The target was a bacterial protein containing a DUF6881 domain. Its binding site combined a short, largely hydrophobic helical stretch with neighbouring loops bearing aromatic, proline and polar residues.

Target sequence: MESDIEYIQLFMEYESDDMPVVYFYEVDLKDNRFALREMEIFADRTVKIENDLYRDVIEVCPIPTVDEFNAKVWGEGFYATIISREEFDEIWNTRIYCGSLAAV

The starting minibinder, 89 residues long: FRRKVDMEVLVAAQGRPGYIEFTPNFGVLVEDGKVTVFQVQEEDGRPVAYASTFAVTESAVERLVRLAEKHGAPDVAAIRRRLEELKRR

Modelled complex:
């Protein structure tokens, strides 16, 4: 059993065009749920991996569970799902995101 | 994720023996096997404190040392030694 890693897709409903609308996290379940990798998707589908915005915050902030996001513990605009490593890695390696920009 | 805390919580933490200041706006309190990271940012011209708490692990220490270095802490080696010491307690 090697699955100590969880992959989360997080949608955030913002009214600002300057903020990411989808986040992807590779979460280390054995180490405080810290993110091992993170991707940010903007409304124009730009994929950023090295983002100055809030980067230092994320490095020392445990990533909540999907259940916590969907129970709105962190706010009404969040919706999260589990995805596969393959889905995460495809975006990570190609820097192309063709999926939904909102949780609808 | 991190949560906003009252500035009084940060001030109280700064007075404890397990507190380590990285910079005036970035420090940590290590107690009882846990780390609480405090960050101060300016919002609307006012200082706002944020906190995040997690278990003190080897990976947590490495992340904190990296951030201390990135933020320009004056003696990163001393910070690492102190974190390792407090981790063992």
């Amino acid at each position: 059993m090697e699955s100590d890693i969880e992959y989360i897709q997080l949608f955030m409903e913002y009214e600002s065009d300057d903020m990411p609308v989808v986040y992807f996290y590779e979460v280390d379940l054995k180490d405080n749920r810290f993110a091992l990798r993170e991707m940010e998707i903007f409304a124009d589908r730009t994929v950023k991996i090295e983002n100055d915005l809030y980067r230092d915050v994320i490095e020392v902030c445990p990533i909540p569970t999907v259940d916590e996001f969907n129970a709105k513990v962190w706010g009404e605009g969040f919706y999260a799902t589990i995805i596969s490593r393959e889905e995460f890695d495809e975006i990570w390696n190609t820097r192309i995101y063709c999926g939904s920009l909102a949780a609808v | 994720f991190r949560r906003k805390v009252d500035m009084e919580v940060l001030v109280a933490a700064q007075g404890r023996p397990g507190y380590i200041e990285f910079t005036p706006n970035f420090g940590v309190l290590v107690e009882d096997g846990k780390v609480t990271v405090f960050q101060v940012q300016e919002e609307d011209g006012r200082p706002v404190a944020y906190a995040s708490t997690f278990a003190v692990t080897e990976s947590a220490v490495e992340r904190l040392v990296r951030l201390a270095e990135k933020h320009g802490a004056p003696d990163v080696a001393a910070i690492r030694r102190r974190l390792e010491e407090l981790k063992r307690r």

At the outset, the binder's N-terminal loop lay against target P62, P64, F69 and W74, while its fourth strand and second helix met target D31, N32, F34 and V60. All structures and binding outcomes described here were computational estimates, and none was measured. Each mutant was compared with the parent sequence, meaning the best design up to that point.

Changing R to Y at position 63 rendered the binder far less potent in the prediction. In the second helix, the arginine had rested on target F34 and hydrogen-bonded to the backbone of target A35 and E59. A rigid ring probably could not reproduce that arrangement, although the mutant gave no reliable pose to inspect.

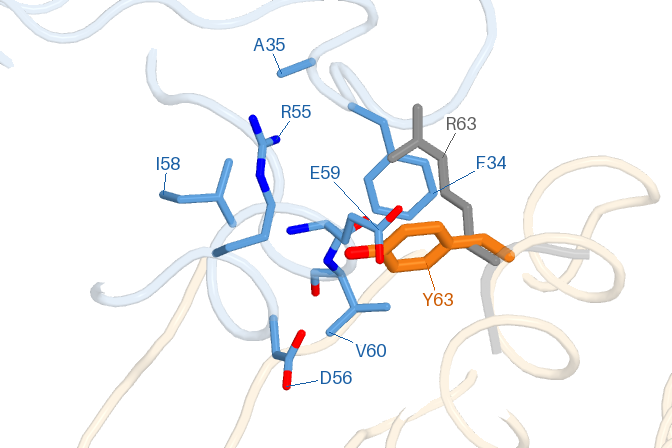
R to Y at position 63, laid onto the parent pose near target F34, A35 and E59, with the old side chain gray, the new one orange and target residues blue. Here and below, any dashes link polar atoms that lie close in one sampled model; the description keeps to bonds found in a majority of the models.

As for R to K at position 3 with A to N at position 55, this mutant was predicted to bind more tightly, and it became the parent sequence. Loop residue 3 still touched target W74, and strand residue 55 kept its backbone hydrogen bond to target N32. Binder V37, S52 and F54 lost contact with target V60, so the contacts did not explain the gain.

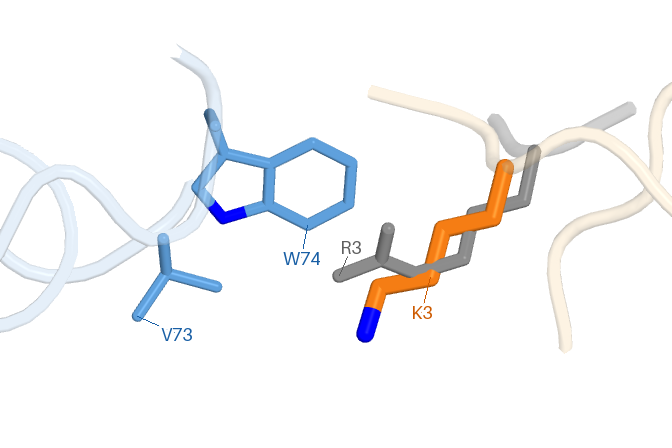
R to K at position 3, beside target V73 and W74.

A mutant carrying F to H at position 1 and R to M at position 2 seemed, in the model, to bind about as strongly as the parent sequence, which was retained. Histidine preserved the main-chain hydrogen bond to target P62 but lacked phenylalanine's contacts with target I63 and F78. Residue 2 exchanged target I58 for V57 and C61. The changes might have been individually neutral or might have cancelled.

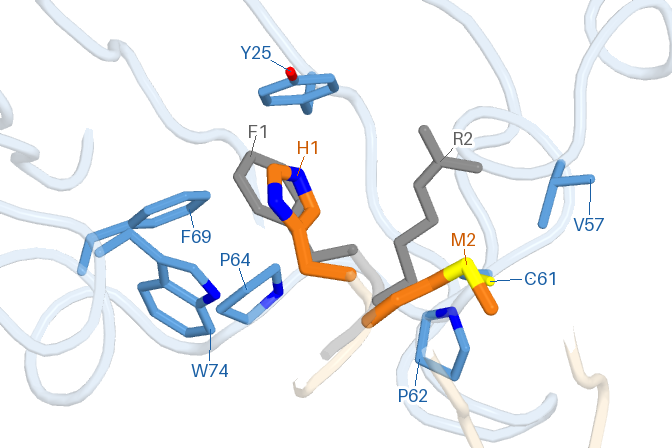
F to H at position 1 and R to M at position 2, among target V57, C61, P62, P64, F69 and W74.

As a result of changing S to Y at position 59, much of the predicted affinity was lost. The serine, in the second helix, had hydrogen-bonded to target D31. The mutant could not be placed with confidence, perhaps because tyrosine was too bulky and carried its hydroxyl too far out for so close a partner.

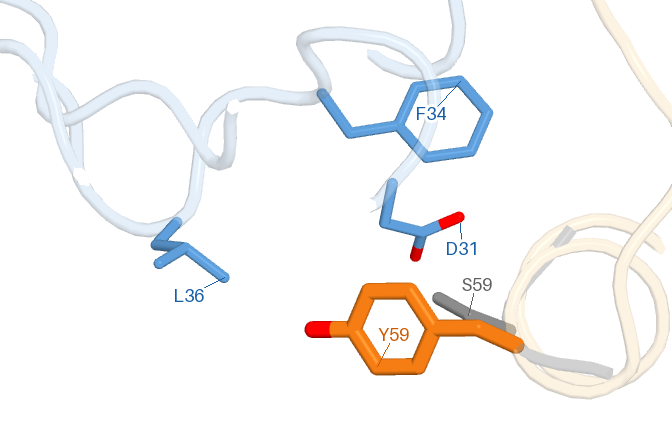
S to Y at position 59, laid onto the parent pose near target D31, F34 and L36.

With F to M at position 1 and L to I at position 67, the modelled association deteriorated. Methionine still reached target P64 and W74, but not I63, F69 or F78. In the second helix, isoleucine kept target V60 while giving up D56 and V57, and binder H71 lost its hydrogen bond to the backbone of target R55. Packing thinned at both positions, so neither change could be blamed alone.

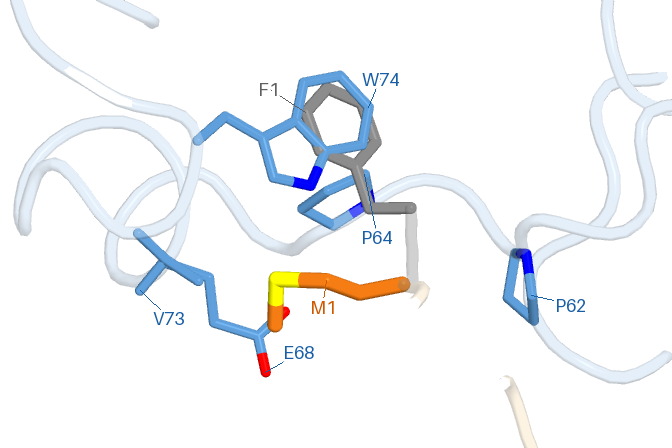
F to M at position 1, with the parent binder laid onto the new pose near target P62, P64 and W74.

Changing F to R at position 1 appeared to diminish the computed affinity. Of the hydrophobic cluster that had surrounded the ring, arginine contacted only target W74, and the main-chain bond to target P62 disappeared. A charged group presumably suited this nonpolar surface poorly, and a new salt bridge between binder K70 and target D56 did not make up the loss.

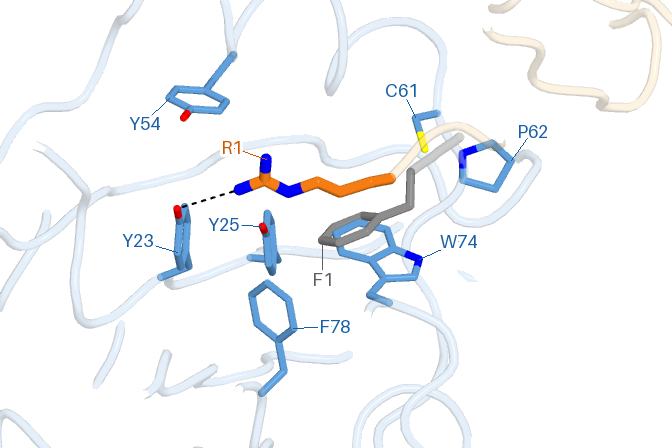
F to R at position 1, with target Y25, P62, W74 and F78.

Changing R to E at position 63 and K to R at position 70 made the binder less potent by prediction. Glutamate retained target V60 but lost F34, Y54 and the bond to the A35 backbone, plausibly because a carboxylate cannot donate a hydrogen bond to a carbonyl. Further along the helix, lysine's salt bridge with target D52 gave way to glancing contacts. Either change could have contributed.

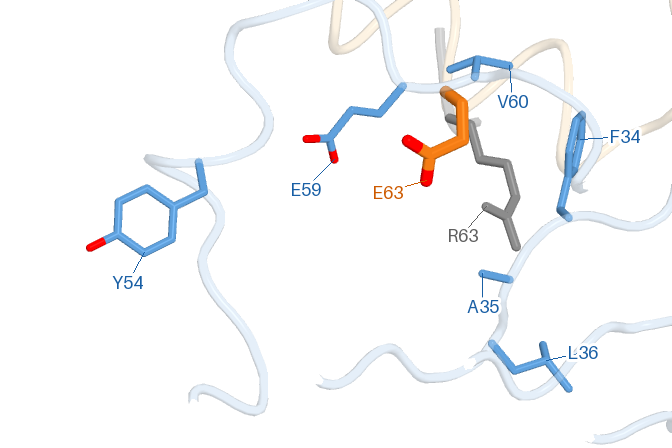
R to E at position 63, near target F34, A35, Y54 and V60.

In the case of F to R at position 1 with A to I at position 60, predicted binding was far looser. The phenylalanine had sat in the cluster around target W74 and the helical alanine against target F34, but no dependable pose emerged for their replacements. Since the arginine alone had cost less, isoleucine apparently added to the damage, perhaps by crowding target F34.

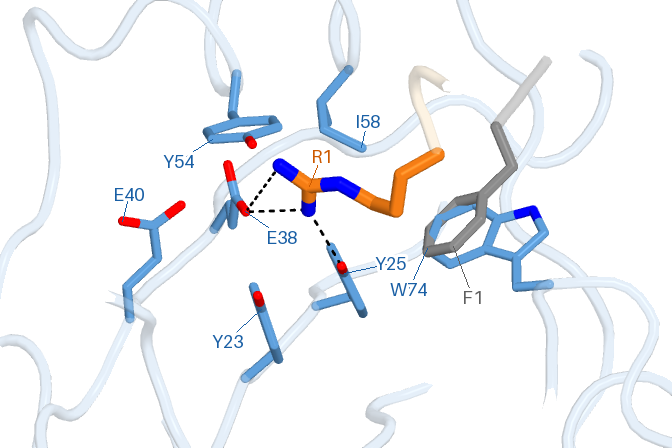
F to R at position 1, with target Y23, Y25, E38, E40 and W74.

The mutant with F to R at position 54 seemed, by computation, to bind far less strongly than the parent sequence. From the fourth strand, the phenyl ring had lain against target N32, F34 and P62. The model found no convincing placement for the mutant, suggesting that a flexible, charged chain was a poor substitute between aromatic and proline rings.

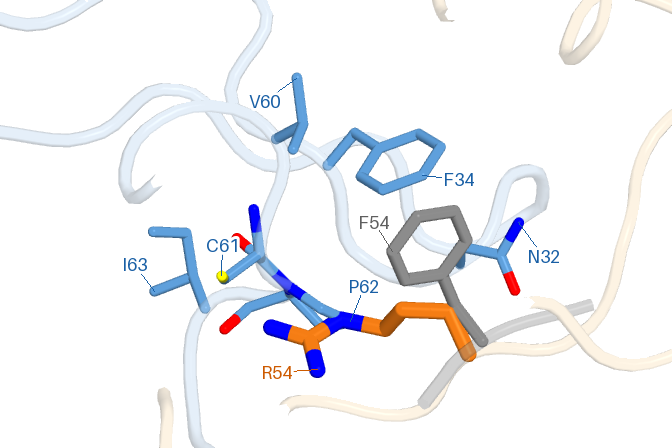
F to R at position 54, laid onto the parent pose near target N32, F34 and P62.

Through a change of R to M at position 2, predicted affinity was gained, and the mutant became the parent sequence. Arginine had touched target I58, whereas methionine spread over target V57, I58 and C61, a nonpolar patch well matched to its thioether chain. Binder F54 also reached target C61. In hindsight, histidine at position 1 had probably offset this benefit in the earlier pairing.

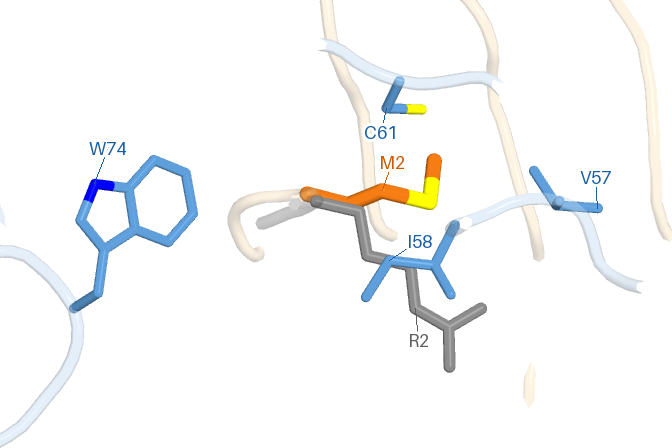
R to M at position 2, beside target V57, I58, C61 and W74.

With F to N at position 1, association with the target was predicted to weaken. The main-chain bond to target P62 survived, as did contact with target P64 and W74, but the small polar amide did not reach target I63 or F69.

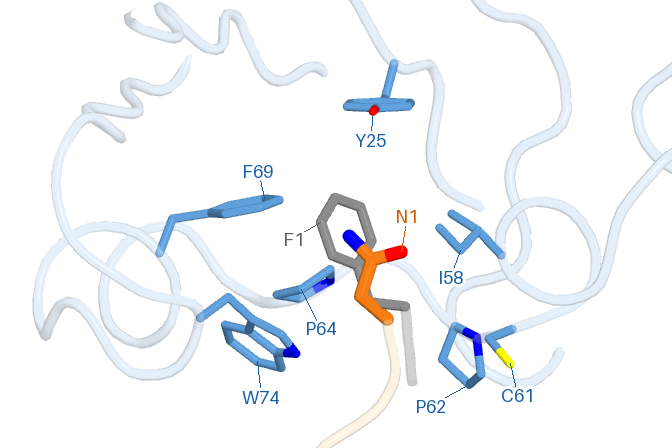
F to N at position 1, among target P62, P64, F69 and W74.

Changing F to A at position 1 seemed to lower the modelled affinity. Alanine kept and lost the same partners as asparagine, and binder K3 also parted from target W74. That a small nonpolar residue failed too implied that the ring's size and shape mattered along with its hydrophobicity.

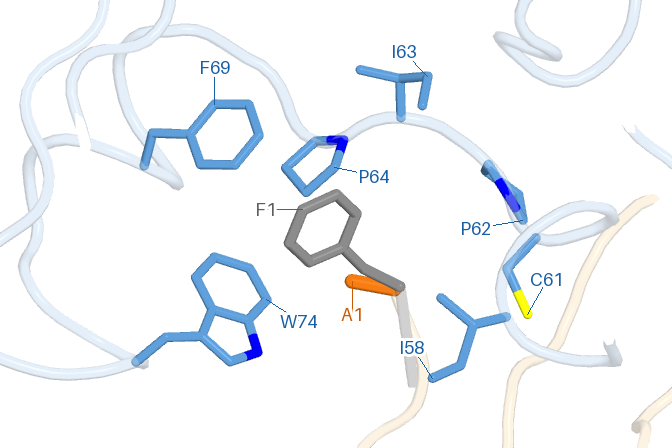
F to A at position 1, among target P62, I63, P64, F69 and W74.

Changing F to P at position 1 and N to V at position 55 left the binder less potent in the calculation. Proline touched only target W74 and made no bond to target P62, while neighbouring binder M2 lost target V57 and I58. Valine preserved the backbone bond to target N32, so the N-terminal disruption was the likelier cause, though it was not tested separately.

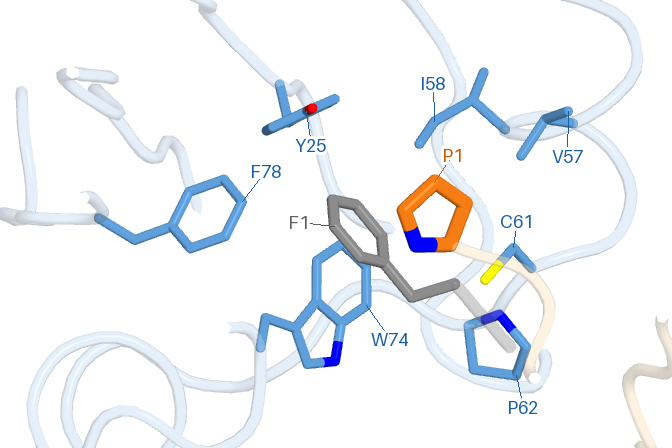
F to P at position 1, near target V57, I58, P62 and W74.

For F to I at position 26 with Q to A at position 39, the prediction was tighter binding, and both changes entered the parent sequence. These residues, on the second and third strands, contacted target V57 before and after. Smaller aliphatic side chains may have let the sheet settle more comfortably against that valine, and binder R63 regained its bond to the backbone of target E59. The gain could be assigned only to the pair.

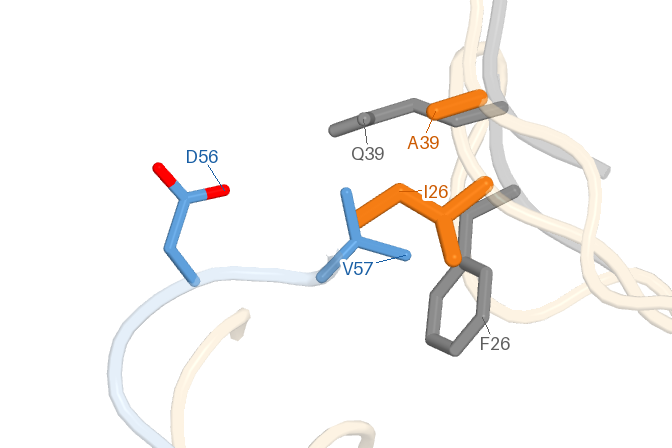
F to I at position 26 and Q to A at position 39, beside target D56 and V57.

It appeared from the model that the mutant with R to I at position 63 and R to M at position 66 bound less strongly than the parent sequence. Isoleucine maintained packing against target F34, Y54 and V60, but could not hydrogen-bond to the backbone of target A35 or E59. Residue 66 remained on target Y54. This pointed to the polar tip of binder R63 as the missing element, without proving it.

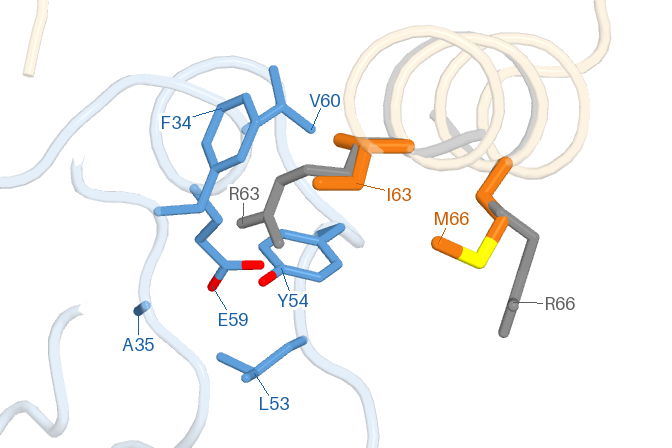
R to I at position 63 and R to M at position 66, near target F34, A35, Y54, E59 and V60.

Following a change of F to T at position 54, a large share of the computed affinity was lost. Threonine still touched target N32, F34 and P62, though no longer C61. Binder R63 and R66 also left target Y54, and contacts around target V60 were rearranged. The small side chain probably buried much less surface than the ring, even with similar neighbours.

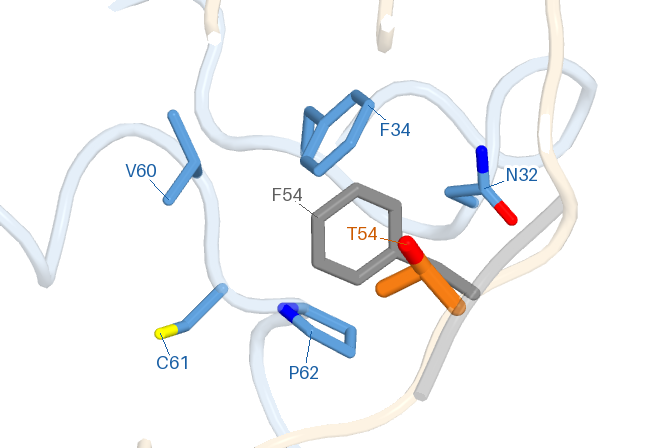
F to T at position 54, among target N32, F34, V60, C61 and P62.

With R to M at position 66 and K to W at position 70, the predicted association improved, and this mutant became the parent sequence. Methionine stayed against target Y54, while tryptophan replaced a salt bridge to target D52 with packing against target Y54 and R55. A broad indole may have been worth more than an exposed ion pair, but its contribution was not separated from that of methionine.

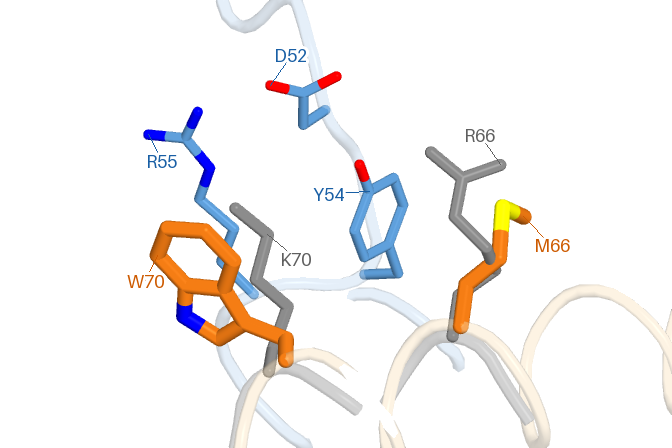
R to M at position 66 and K to W at position 70, beside target D52, Y54 and R55.

Changing A to F at position 60 and R to L at position 63 seemed to diminish the expected affinity sharply. Unlike alanine, which had touched target F34, phenylalanine found no lasting partner. Leucine kept target F34 but lost V60 and the bond to the A35 backbone. The binder shifted, drawing its I26 and A39 away from target V57, possibly through added bulk and lost hydrogen bonding together.

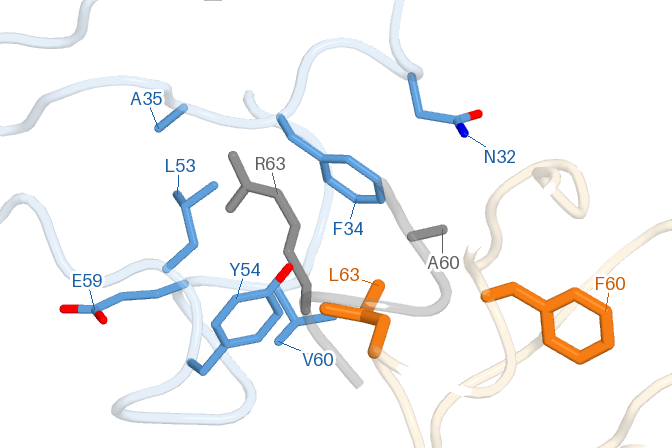
A to F at position 60 and R to L at position 63, near target N32, F34, A35 and V60.

The best design overall carried K3 and N55, M2, I26 and A39, and M66 and W70, and was predicted to bind far better than the starting binder.

Its sequence: FMKKVDMEVLVAAQGRPGYIEFTPNIGVLVEDGKVTVFAVQEEDGRPVAYASTFNVTESAVERLVMLAEWHGAPDVAAIRRRLEELKRR

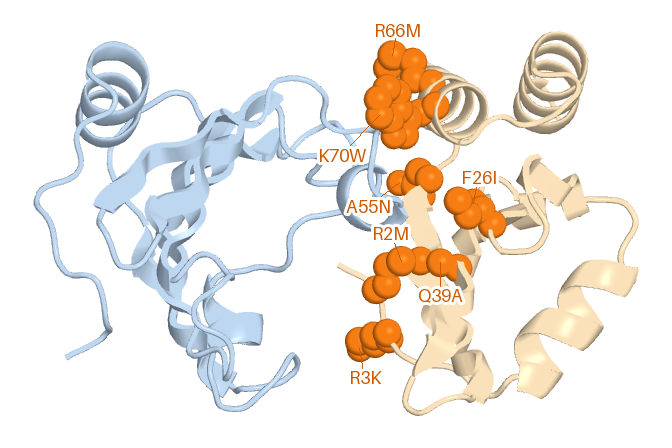
The whole final complex, with the target pale blue, the binder pale orange and side chains that differ from the start shown as orange spheres.

Taken together, the predictions favoured a hydrophobic interface positioned by hydrogen bonds. Phenylalanine was preferred at binder position 1, where it met target I63, P64, F69, W74 and F78 while its backbone bonded to target P62, and at position 54, against target N32, F34, C61 and P62. Methionine suited position 2, over target V57, I58 and C61. Isoleucine and alanine at positions 26 and 39 were favoured jointly beside target V57, as were lysine and asparagine at positions 3 and 55, for less evident reasons.

Along the binder's second helix, the predictions favoured a small hydrogen-bonding residue at position 59 for target D31, a small residue at 60 against target F34, and arginine at 63, which could both pack and bond to the target backbone. Leucine remained at 67 against target V57 and V60, and methionine and tryptophan at 66 and 70 together covered target Y54. The predictions disfavoured smaller, polar or charged replacements for the phenylalanines at 1 and 54, added bulk at 59 or 60, and every mutant that gave up the arginine at 63.